The target is a DUF461 domain-containing protein from Streptomycetaceae.

Target sequence: MVVAALVPLAAGCSRSEPDTAGSTVPTGQVTEGASTPGRMTVKENGADLSITDAVAHLDGKGDGRLTLKVHNLDGVPEHLAMVGVPDGGRGTLVGGKHGNGSISTAGILVEDGTTVDFGAPGGPQILLNGVQGVTSAHTLPLAVQFGVAGMIHLQARVSAS

Starting binder, a 90-residue minibinder: MIDIKLKDEDLEKLKEKYSKPLNELINDFKSFKLSDENSFSEDDIEVTDAKFYSDHDEEFGITVLMVSFRIKYKGKDDKEKYVSLPLLIY

The two are predicted to dock like this:
């Protein structure tokens, strides 16, 4: 099921390229889109993903949850398989109901042409426990592993919960 | 010393070693296609390839080990299509 209102927002990345100055990219020479807190666009190696509204909701102990939206234009099903946080930690994935956003051993399913809203009621969830490494800019670096897109790096905005 | 070539023999060994999670991945994929009305022929589902790979992210200190299975199937339009079903083993 595709939410048409979200598709137009993904089209805003049409002008800029080589704007990654000194950023870490996967060995495999993927030029990632601009690292804007809470947003990431991946358009390389057969992947076409748009991540938006990435927010880590953390209390003073680093406990909480990560919310984000993943829009999959890969042309095939995609899975979010792992969320890495600083110091080698990993978030806990909780699947939504059957179908889009459900969990399997492959991770959280994101159907082609759809957006999955992680953290929405009834949707999949990503739980964070004891997270450290929030930056002075109030962001949390993330390493997110997808089945098709591979591992990507993005910054989540941090919100007190 | 392991000189690993993921050939047809290695594919069958990987399918056997991970048969349970592979069946779960395939069943989840089938359920998704049926609920989305993009039905496909179950007789034409074939595991055509498997790749073992590891990825180490030095920035986060994370190592990921995966086996990704390539599945051939026919969509509603009767055209051959492919999907990669990843299995995170750590």
């Amino acid at each position: 099921m595709v939410v048409a209102a979200l598709v137009p927002l993904a089209a805003g990345c049409s002008r800029s390229e080589p704007d990654t100055a000194g950023s870490t990219v996967p060995t495999g020479q993927v030029t990632e889109g601009a690292s804007t807190p809470g947003r990431m666009t991946v358009k390389e190696n057969g992947a076409d993903l748009s991540i938006t509204d990435a927010v880590a909701h953390l209390d003073g102990k680093g406990d909480g949850r990560l919310t984000l939206k993943v829009h999959n234009l890969d042309g095939v099903p995609e899975h979010l398989a792992m969320v890495g946080v600083p110091d080698g930690g990993r978030g806990t994935l909780v699947g939504g109901k059957h179908g889009n956003g459900s969990i399997s051993t492959a991770g959280i399913l994101v159907e082609d042409g759809t957006t999955v809203d992680f953290g929405a009621p009834g949707g999949p969830q990503i739980l964070l426990n004891g997270v450290q490494g929030v930056t002075s800019a109030h962001t949390l670096p993330l390493a997110v592993q997808f089945g098709v897109a591979g591992m990507i790096h993005l910054q989540a905005r941090v919100s007190a919960s | 010393m392991i000189d690993i070539k993921l050939k047809d023999e290695d594919l069958e060994k990987l399918k056997e070693k991970y048969s349970k999670p592979l069946n779960e991945l395939i069943n989840d994929f089938k359920s998704f296609k049926l609920s989305d009305e993009n039905s496909f022929s179950e007789d034409d589902i074939e595991v055509t390839d498997a790749k073992f790979y590891s990825d180490h992210d030095e920035e986060f200190g994370i190592t990921v080990l995966m086996v990704s299975f390539r599945i051939k199937y026919k969509g509603k339009d009767d055209k051959e299509k492919y999907v990669s079903l990843p299995l995170l083993i750590y």

All structures and effects on binding described here come from computational prediction, not from laboratory measurement.

## Design 1: F60W

F60W is predicted to be harmful. In the starting binder, loop residue F60 lies against a largely nonpolar target patch formed by G84, V85, P86, P141, L142, A143 and H153, and makes a backbone hydrogen bond with target G88. With tryptophan, the binder can no longer be placed reliably on the target, perhaps because the double ring is too large for this site. The starting binder remains the template, the best design so far and the base for the next edit.

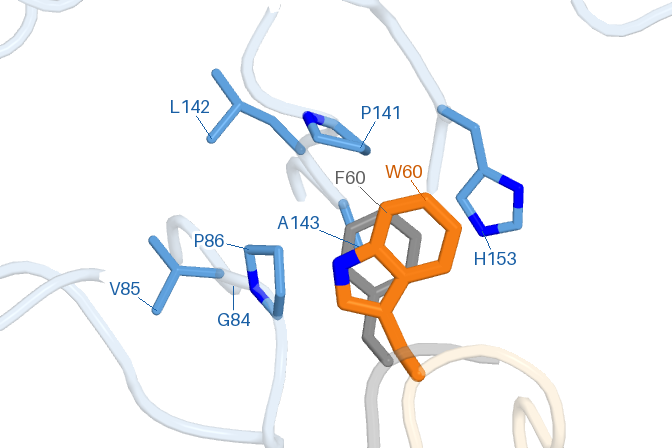
F60W beside target G84, V85, P86, P141, L142, A143 and H153, with the old side chain gray, the new one orange and target residues blue. These views use one predicted model apiece and draw its polar contacts as dashes; the description keeps to bonds found in a majority of the models.

## Design 2: L85Y

With L85Y, predicted affinity is much higher. The leucine, on the binder's third strand, has no consistent contact with the target. Tyrosine reaches target H79, G147 and V148, and forms hydrogen bonds with H79 and the backbone of P77 and H79. A long ring with a polar tip plausibly suits this mix of nonpolar surface and exposed backbone. The binder also repositions, bringing its D28 against target P77, H79 and L109 while its L25 leaves target A106. L85Y enters the template.

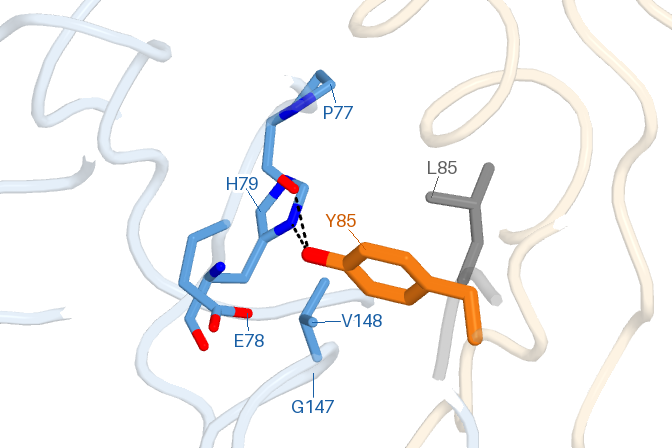
L85Y near target P77, E78, H79, G147 and V148, with the old binder laid onto the new pose.

## Design 3: F60V

F60V is computed to be favorable. Valine keeps the backbone bond to target G88 and all of the phenylalanine's packing partners except H153. As the binder resettles, its K20, D55 and D57 meet target T105, M151 and A143, respectively, although some contacts go, including the bond from binder T63 to target R90. A compact side chain seems enough to cover the patch, and may let the neighboring strand sit closer. The edit is carried forward.

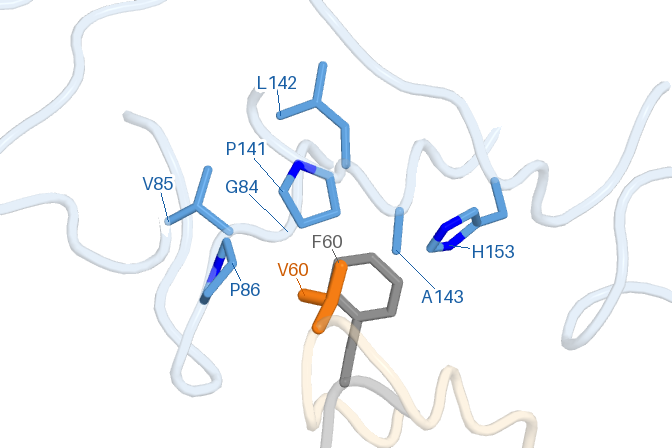
F60V among target G84, V85, P86, P141, L142, A143 and H153.

## Design 4: L25Y+P86K

The pair L25Y+P86K is predicted to be advantageous. On the binder's first helix, L25 only grazes target H79, whereas Y25 rests on P77 and H79 and hydrogen-bonds to the P77 backbone. On the third strand, binder P86 simply leans against target G147. K86 forms a backbone-to-backbone bond with G147, bonds to the V148 backbone and contacts G150. Unlike proline, lysine has a backbone NH to donate, which may help here.

The binder moves, and its Y85 loses hydrogen bonds to target residues 77 to 79. Both edits join the template, and this design cannot divide the credit between them.

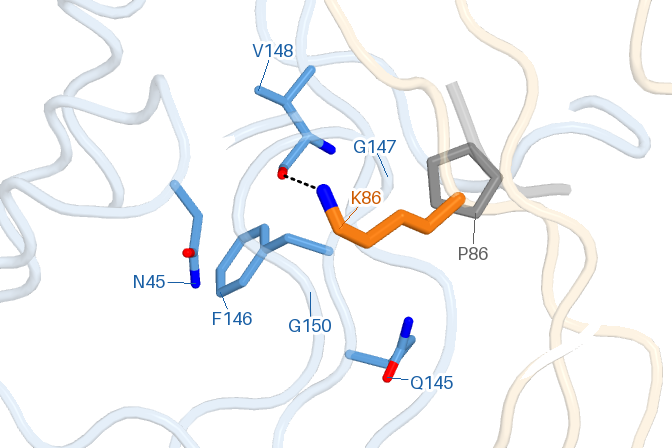
P86K near target Q145, F146, G147, V148 and G150.

## Design 5: V60F

Predicted affinity is lower with V60F. The restored ring regains target H153 and adds a backbone bond with D87, and binder T63 bonds to target R90 again. However, the binder shifts so that its D28, D55 and D57 lose their contacts with target P77, M151 and A143. This mirrors design 3 and suggests that the overall fit matters more than extra contacts around one residue. The template keeps valine.

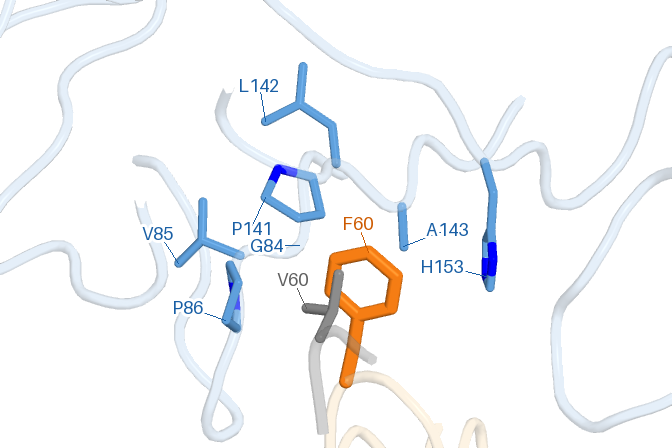
V60F against target G84, V85, P86, P141, L142, A143 and H153.

## Design 6: F32H+V83Y

Together, F32H+V83Y are predicted to be harmless, though no better than the template. F32, on the first helix, covers target G75, P77 and D112, while H32 touches E111 instead. On the third strand, Y83 keeps the valine's contact with target V148 and adds V76. Binder K33 gains a bond to the target G75 backbone, and binder Y25 loses its packing against target P77. Gains and losses may balance, and neither edit is kept.

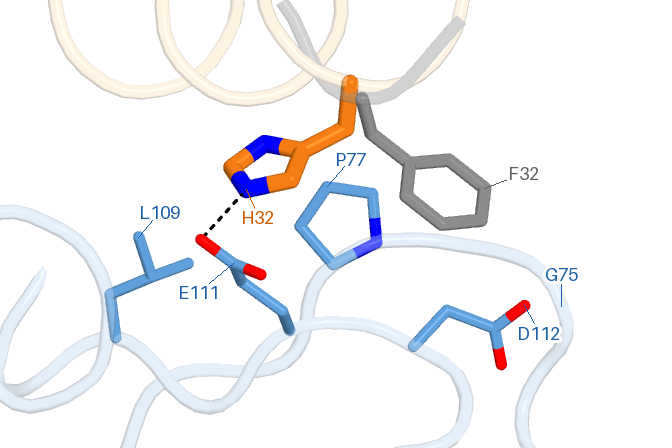
F32H near target G75, P77, L109, E111 and D112.

## Design 7: F32H

On its own, F32H is predicted to be tolerated, with no real gain. Histidine now stays against target P77 and D112 and gives up only G75. A smaller, more polar ring apparently serves this partly charged surface about as well as phenylalanine. Comparison with design 6 suggests that V83Y also changes little. The template stands.

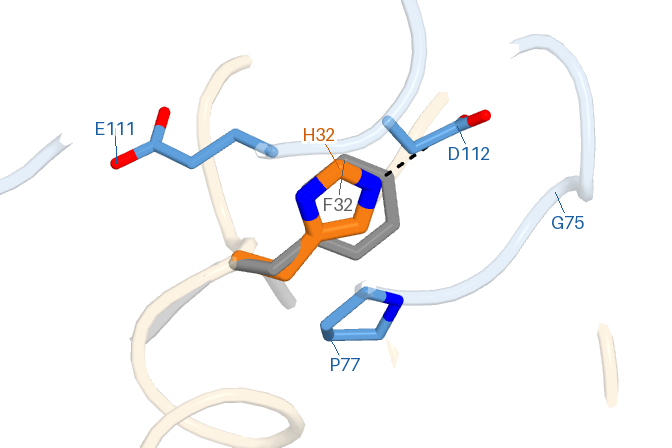
F32H beside target G75, P77, E111 and D112.

## Design 8: V60F+V83Y

V60F+V83Y is computed to be unfavorable. Binder Y83 again reaches target V76 as well as V148, and F60 again adds target H153. The rearrangement of design 5 returns, costing binder D28, D55 and D57 the same contacts. Since V60F alone lowers predicted affinity, it is the likely cause, and the tyrosine does not make up for it. Both edits are dropped.

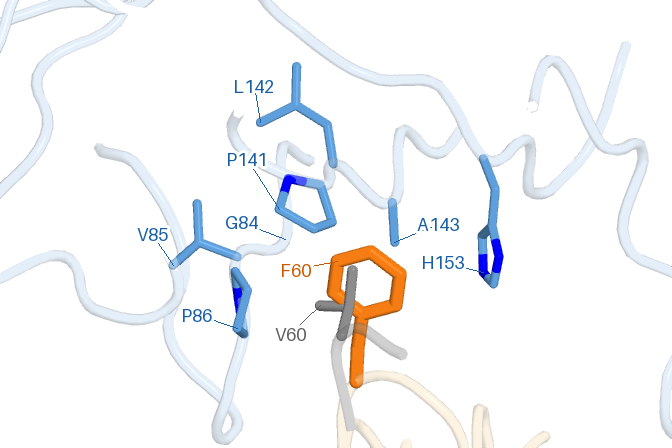
V60F with target G84, V85, P86, P141, L142, A143 and H153.

## Design 9: D36K

D36K leaves predicted affinity essentially unchanged. The aspartate sits in a binder loop with no regular target partner, and lysine only brushes target D112. Opposite charges can attract, but a flexible, water-exposed pairing often contributes little, which may be the case here. The template retains D36.

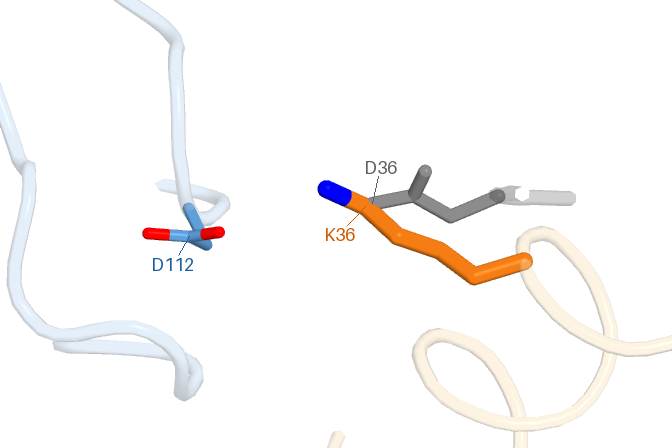
D36K near target D112.

## Design 10: T48G

The edit T48G is predicted to be harmless but brings no benefit. Neither threonine nor glycine at this position on the first strand engages the target. Contacts do appear elsewhere, linking binder M66, V83 and Y85 to target Q145, V76 and H79, respectively, but they do not improve the outcome. The edit is not carried forward.

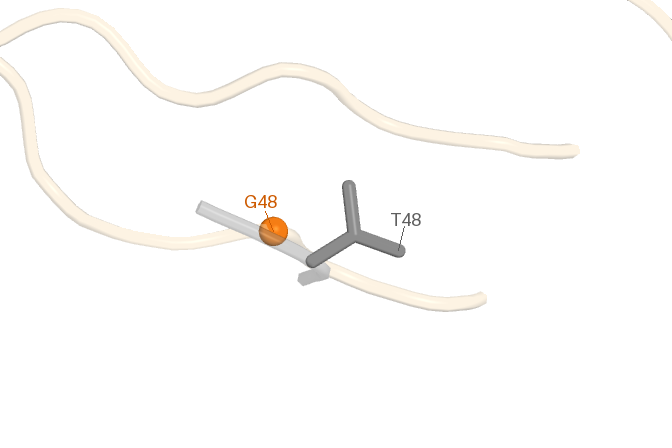
T48G, with no target residue close enough to be drawn.

## Design 11: I62V

I62V is predicted to be tolerated, performing about as well as the template. On the second strand, I62 lies against target M82 and R90. Valine keeps M82 and trades R90 for G84 and G88, while binder T63 picks up a backbone hydrogen bond to target R90. Both side chains are branched, nonpolar and well suited to strands, which probably makes them interchangeable here. Isoleucine stays.

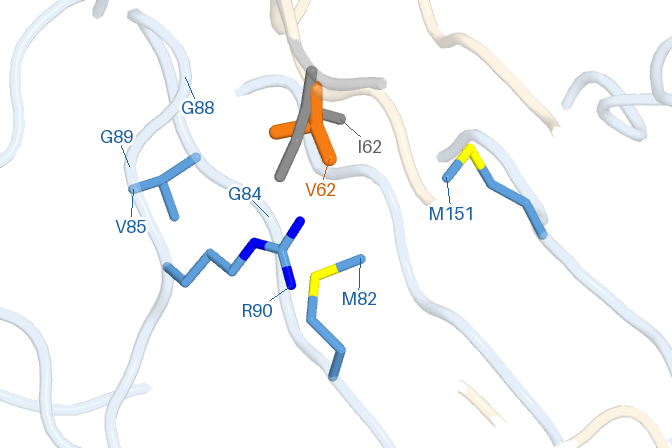
I62V among target M82, G84, G88 and R90.

## Design 12: V60F+Y82E

For V60F+Y82E, predicted affinity is lower. Binder position 82, on the third strand, has no lasting target contact as either tyrosine or glutamate. F60 once more adds target H153, and the binder moves. Along its first helix, P21 gains target S104 and E24 trades S104 for H98 and A106, while K20 leaves T105 and Y25 stops packing against P77. V60F could account for the decline, so the effect of Y82E is unclear. Neither is adopted.

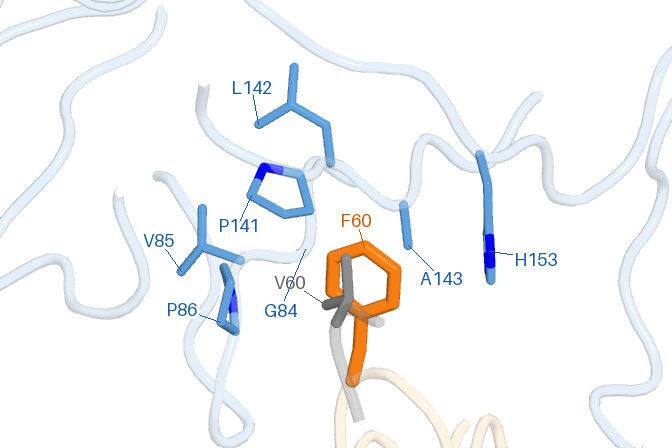
V60F next to target G84, V85, P86, P141, L142, A143 and H153.

## Design 13: S84A

S84A is computed to be neutral. Serine and alanine at this third-strand position both make only glancing contact with target G147 and V148. The serine hydroxyl therefore seems to do little for the interface, even though the nearby binder residues Y85 and K86 engage the same target loop. The template is unchanged.

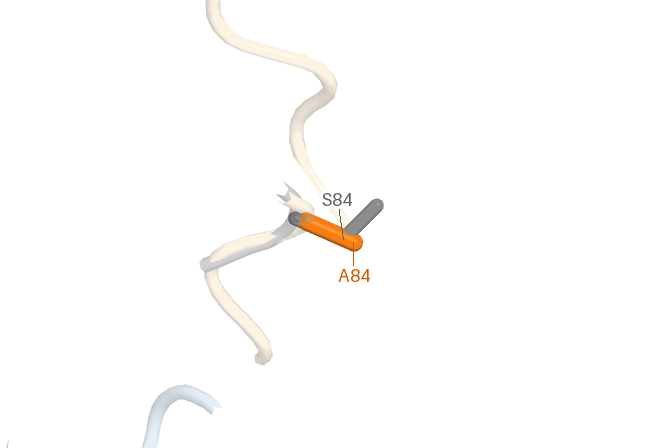
S84A, with the old binder laid onto the new pose and no target residue close enough to be drawn.

## Design 14: Y25F

Predicted affinity stays about the same with Y25F. Without the hydroxyl, the hydrogen bond to the target P77 backbone disappears. The binder adjusts, and the ring keeps target H79 while exchanging P77 for V148. That bond thus appears dispensable, perhaps because new nonpolar contact compensates. The template keeps tyrosine.

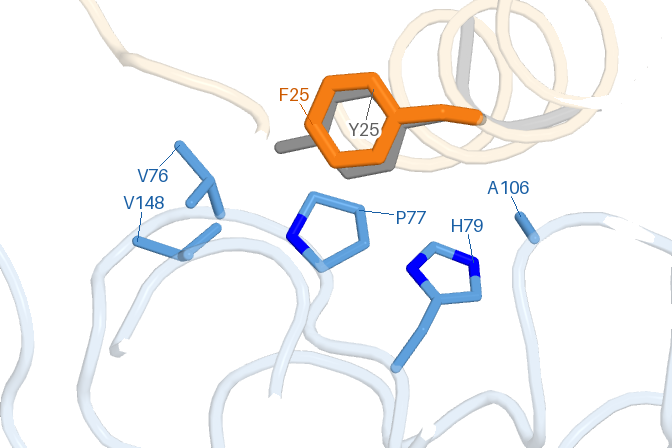
Y25F near target V76, P77, H79, A106 and V148.

## Design 15: K51R+D57K

K51R+D57K is predicted to be severely damaging. Both positions are on the first strand, but 51 stays clear of the target with either residue. Binder D57 contacts target A143 and H153 and hydrogen-bonds to H153, whereas K57 merely rests against H153. The binder shifts, its D55 leaving target M151 and its E59 losing P141 and a bond to H153, despite new bonds from binder E58 and E59 to target Q155 and D87.

A carboxylate can accept a hydrogen bond from histidine and a charged lysine cannot. D57K is thus the likelier cause, although it is not tested alone. Both edits are discarded.

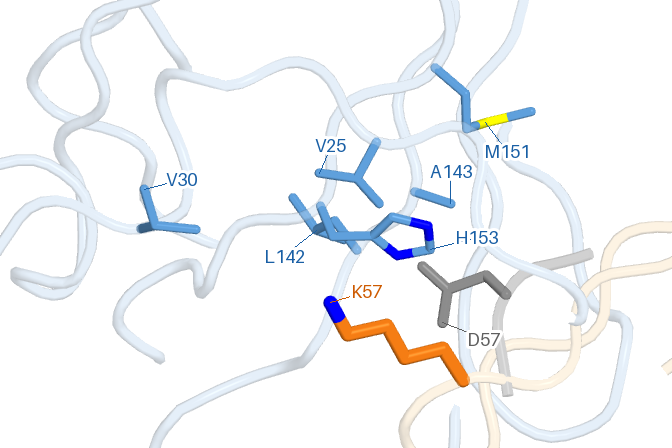
D57K near target L142, A143, M151 and H153.

## Design 16: F32L

F32L is predicted to be harmless, without improving on the template. Where phenylalanine lies firmly against target G75, P77 and D112, leucine only skims them. Taken with F32H, this suggests that the ring's contacts contribute little to predicted binding. F32 is retained.

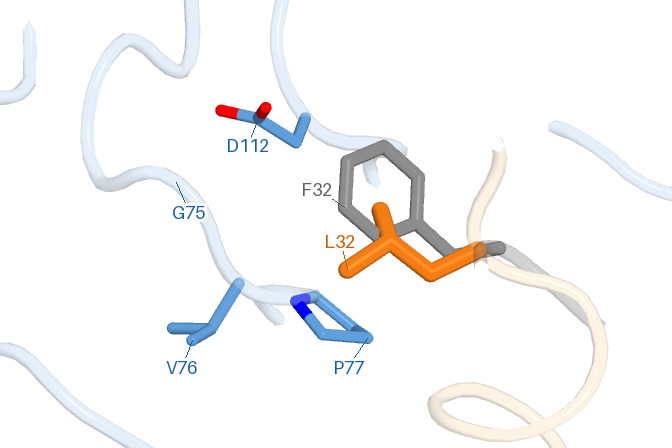
F32L beside target G75, V76, P77 and D112.

## Design 17: I62G+K86D

With I62G+K86D, predicted affinity is far lower. Glycine gives up the isoleucine's contacts with target M82 and R90 and only grazes G88. Binder D86 keeps the backbone bond with target G147 but loses the V148 bond and the G150 contact. The binder moves, gaining backbone bonds to target V85 and D87, while its D55, D57 and E59 lose target M151, A143 and P141.

Glycine may leave a gap and loosen the strand, and aspartate may be poorly matched to nearby backbone carbonyls. The two effects cannot be separated, and neither edit is kept.

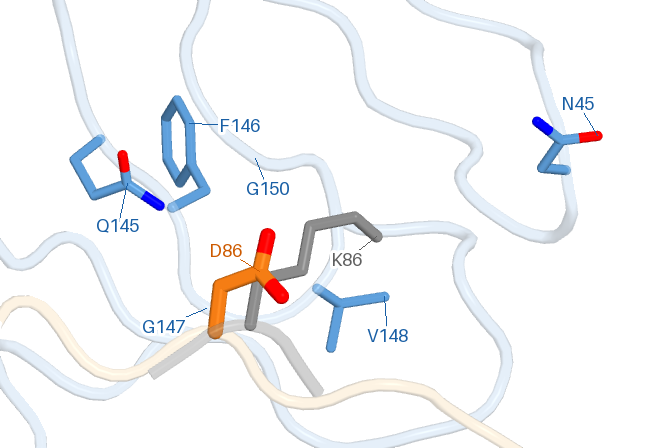
K86D near target Q145, F146, G147, V148 and G150.

## The best design and what the predictions favor

The best design overall is design 4, which carries L25Y+F60V+L85Y+P86K. Its predicted affinity is far higher than that of the starting binder, and its interface is modelled with confidence.

Final sequence: MIDIKLKDEDLEKLKEKYSKPLNEYINDFKSFKLSDENSFSEDDIEVTDAKFYSDHDEEVGITVLMVSFRIKYKGKDDKEKYVSYKLLIY

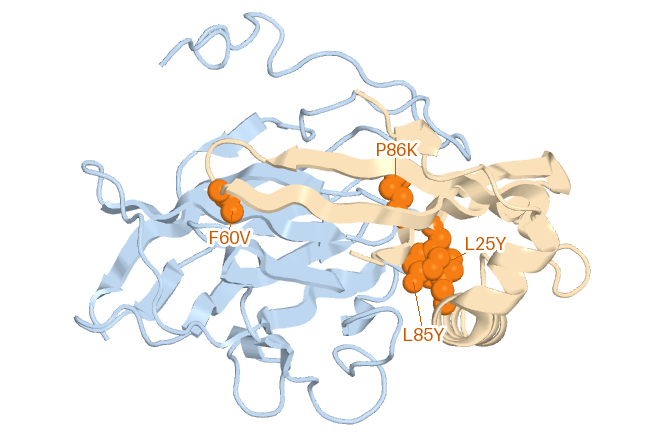
The final complex, with the target pale blue, the binder pale orange and the side chains that differ from the start as orange spheres.

The predictions favor a compact nonpolar residue at binder position 60, against target residues 84 to 86 and 141 to 143. Valine does better than phenylalanine, and tryptophan is best avoided. Tyrosine at binder position 85, beside target G147, gives the clearest single gain, although its initial hydrogen bonds do not all persist. An aromatic ring at binder position 25, against target H79, and lysine at 86, bonding to the target backbone at G147 and V148, are favored as a pair.

The predictions also support keeping acidic binder residues D57 and E59 near target H153, and isoleucine or valine at binder position 62 against target M82. The combinations to avoid are K51R+D57K and I62G+K86D, both of which disrupt contacts with target P141, A143 and M151. Binder positions 32, 36, 48, 84 and probably 83 accept the substitutions tried, with little change in predicted affinity.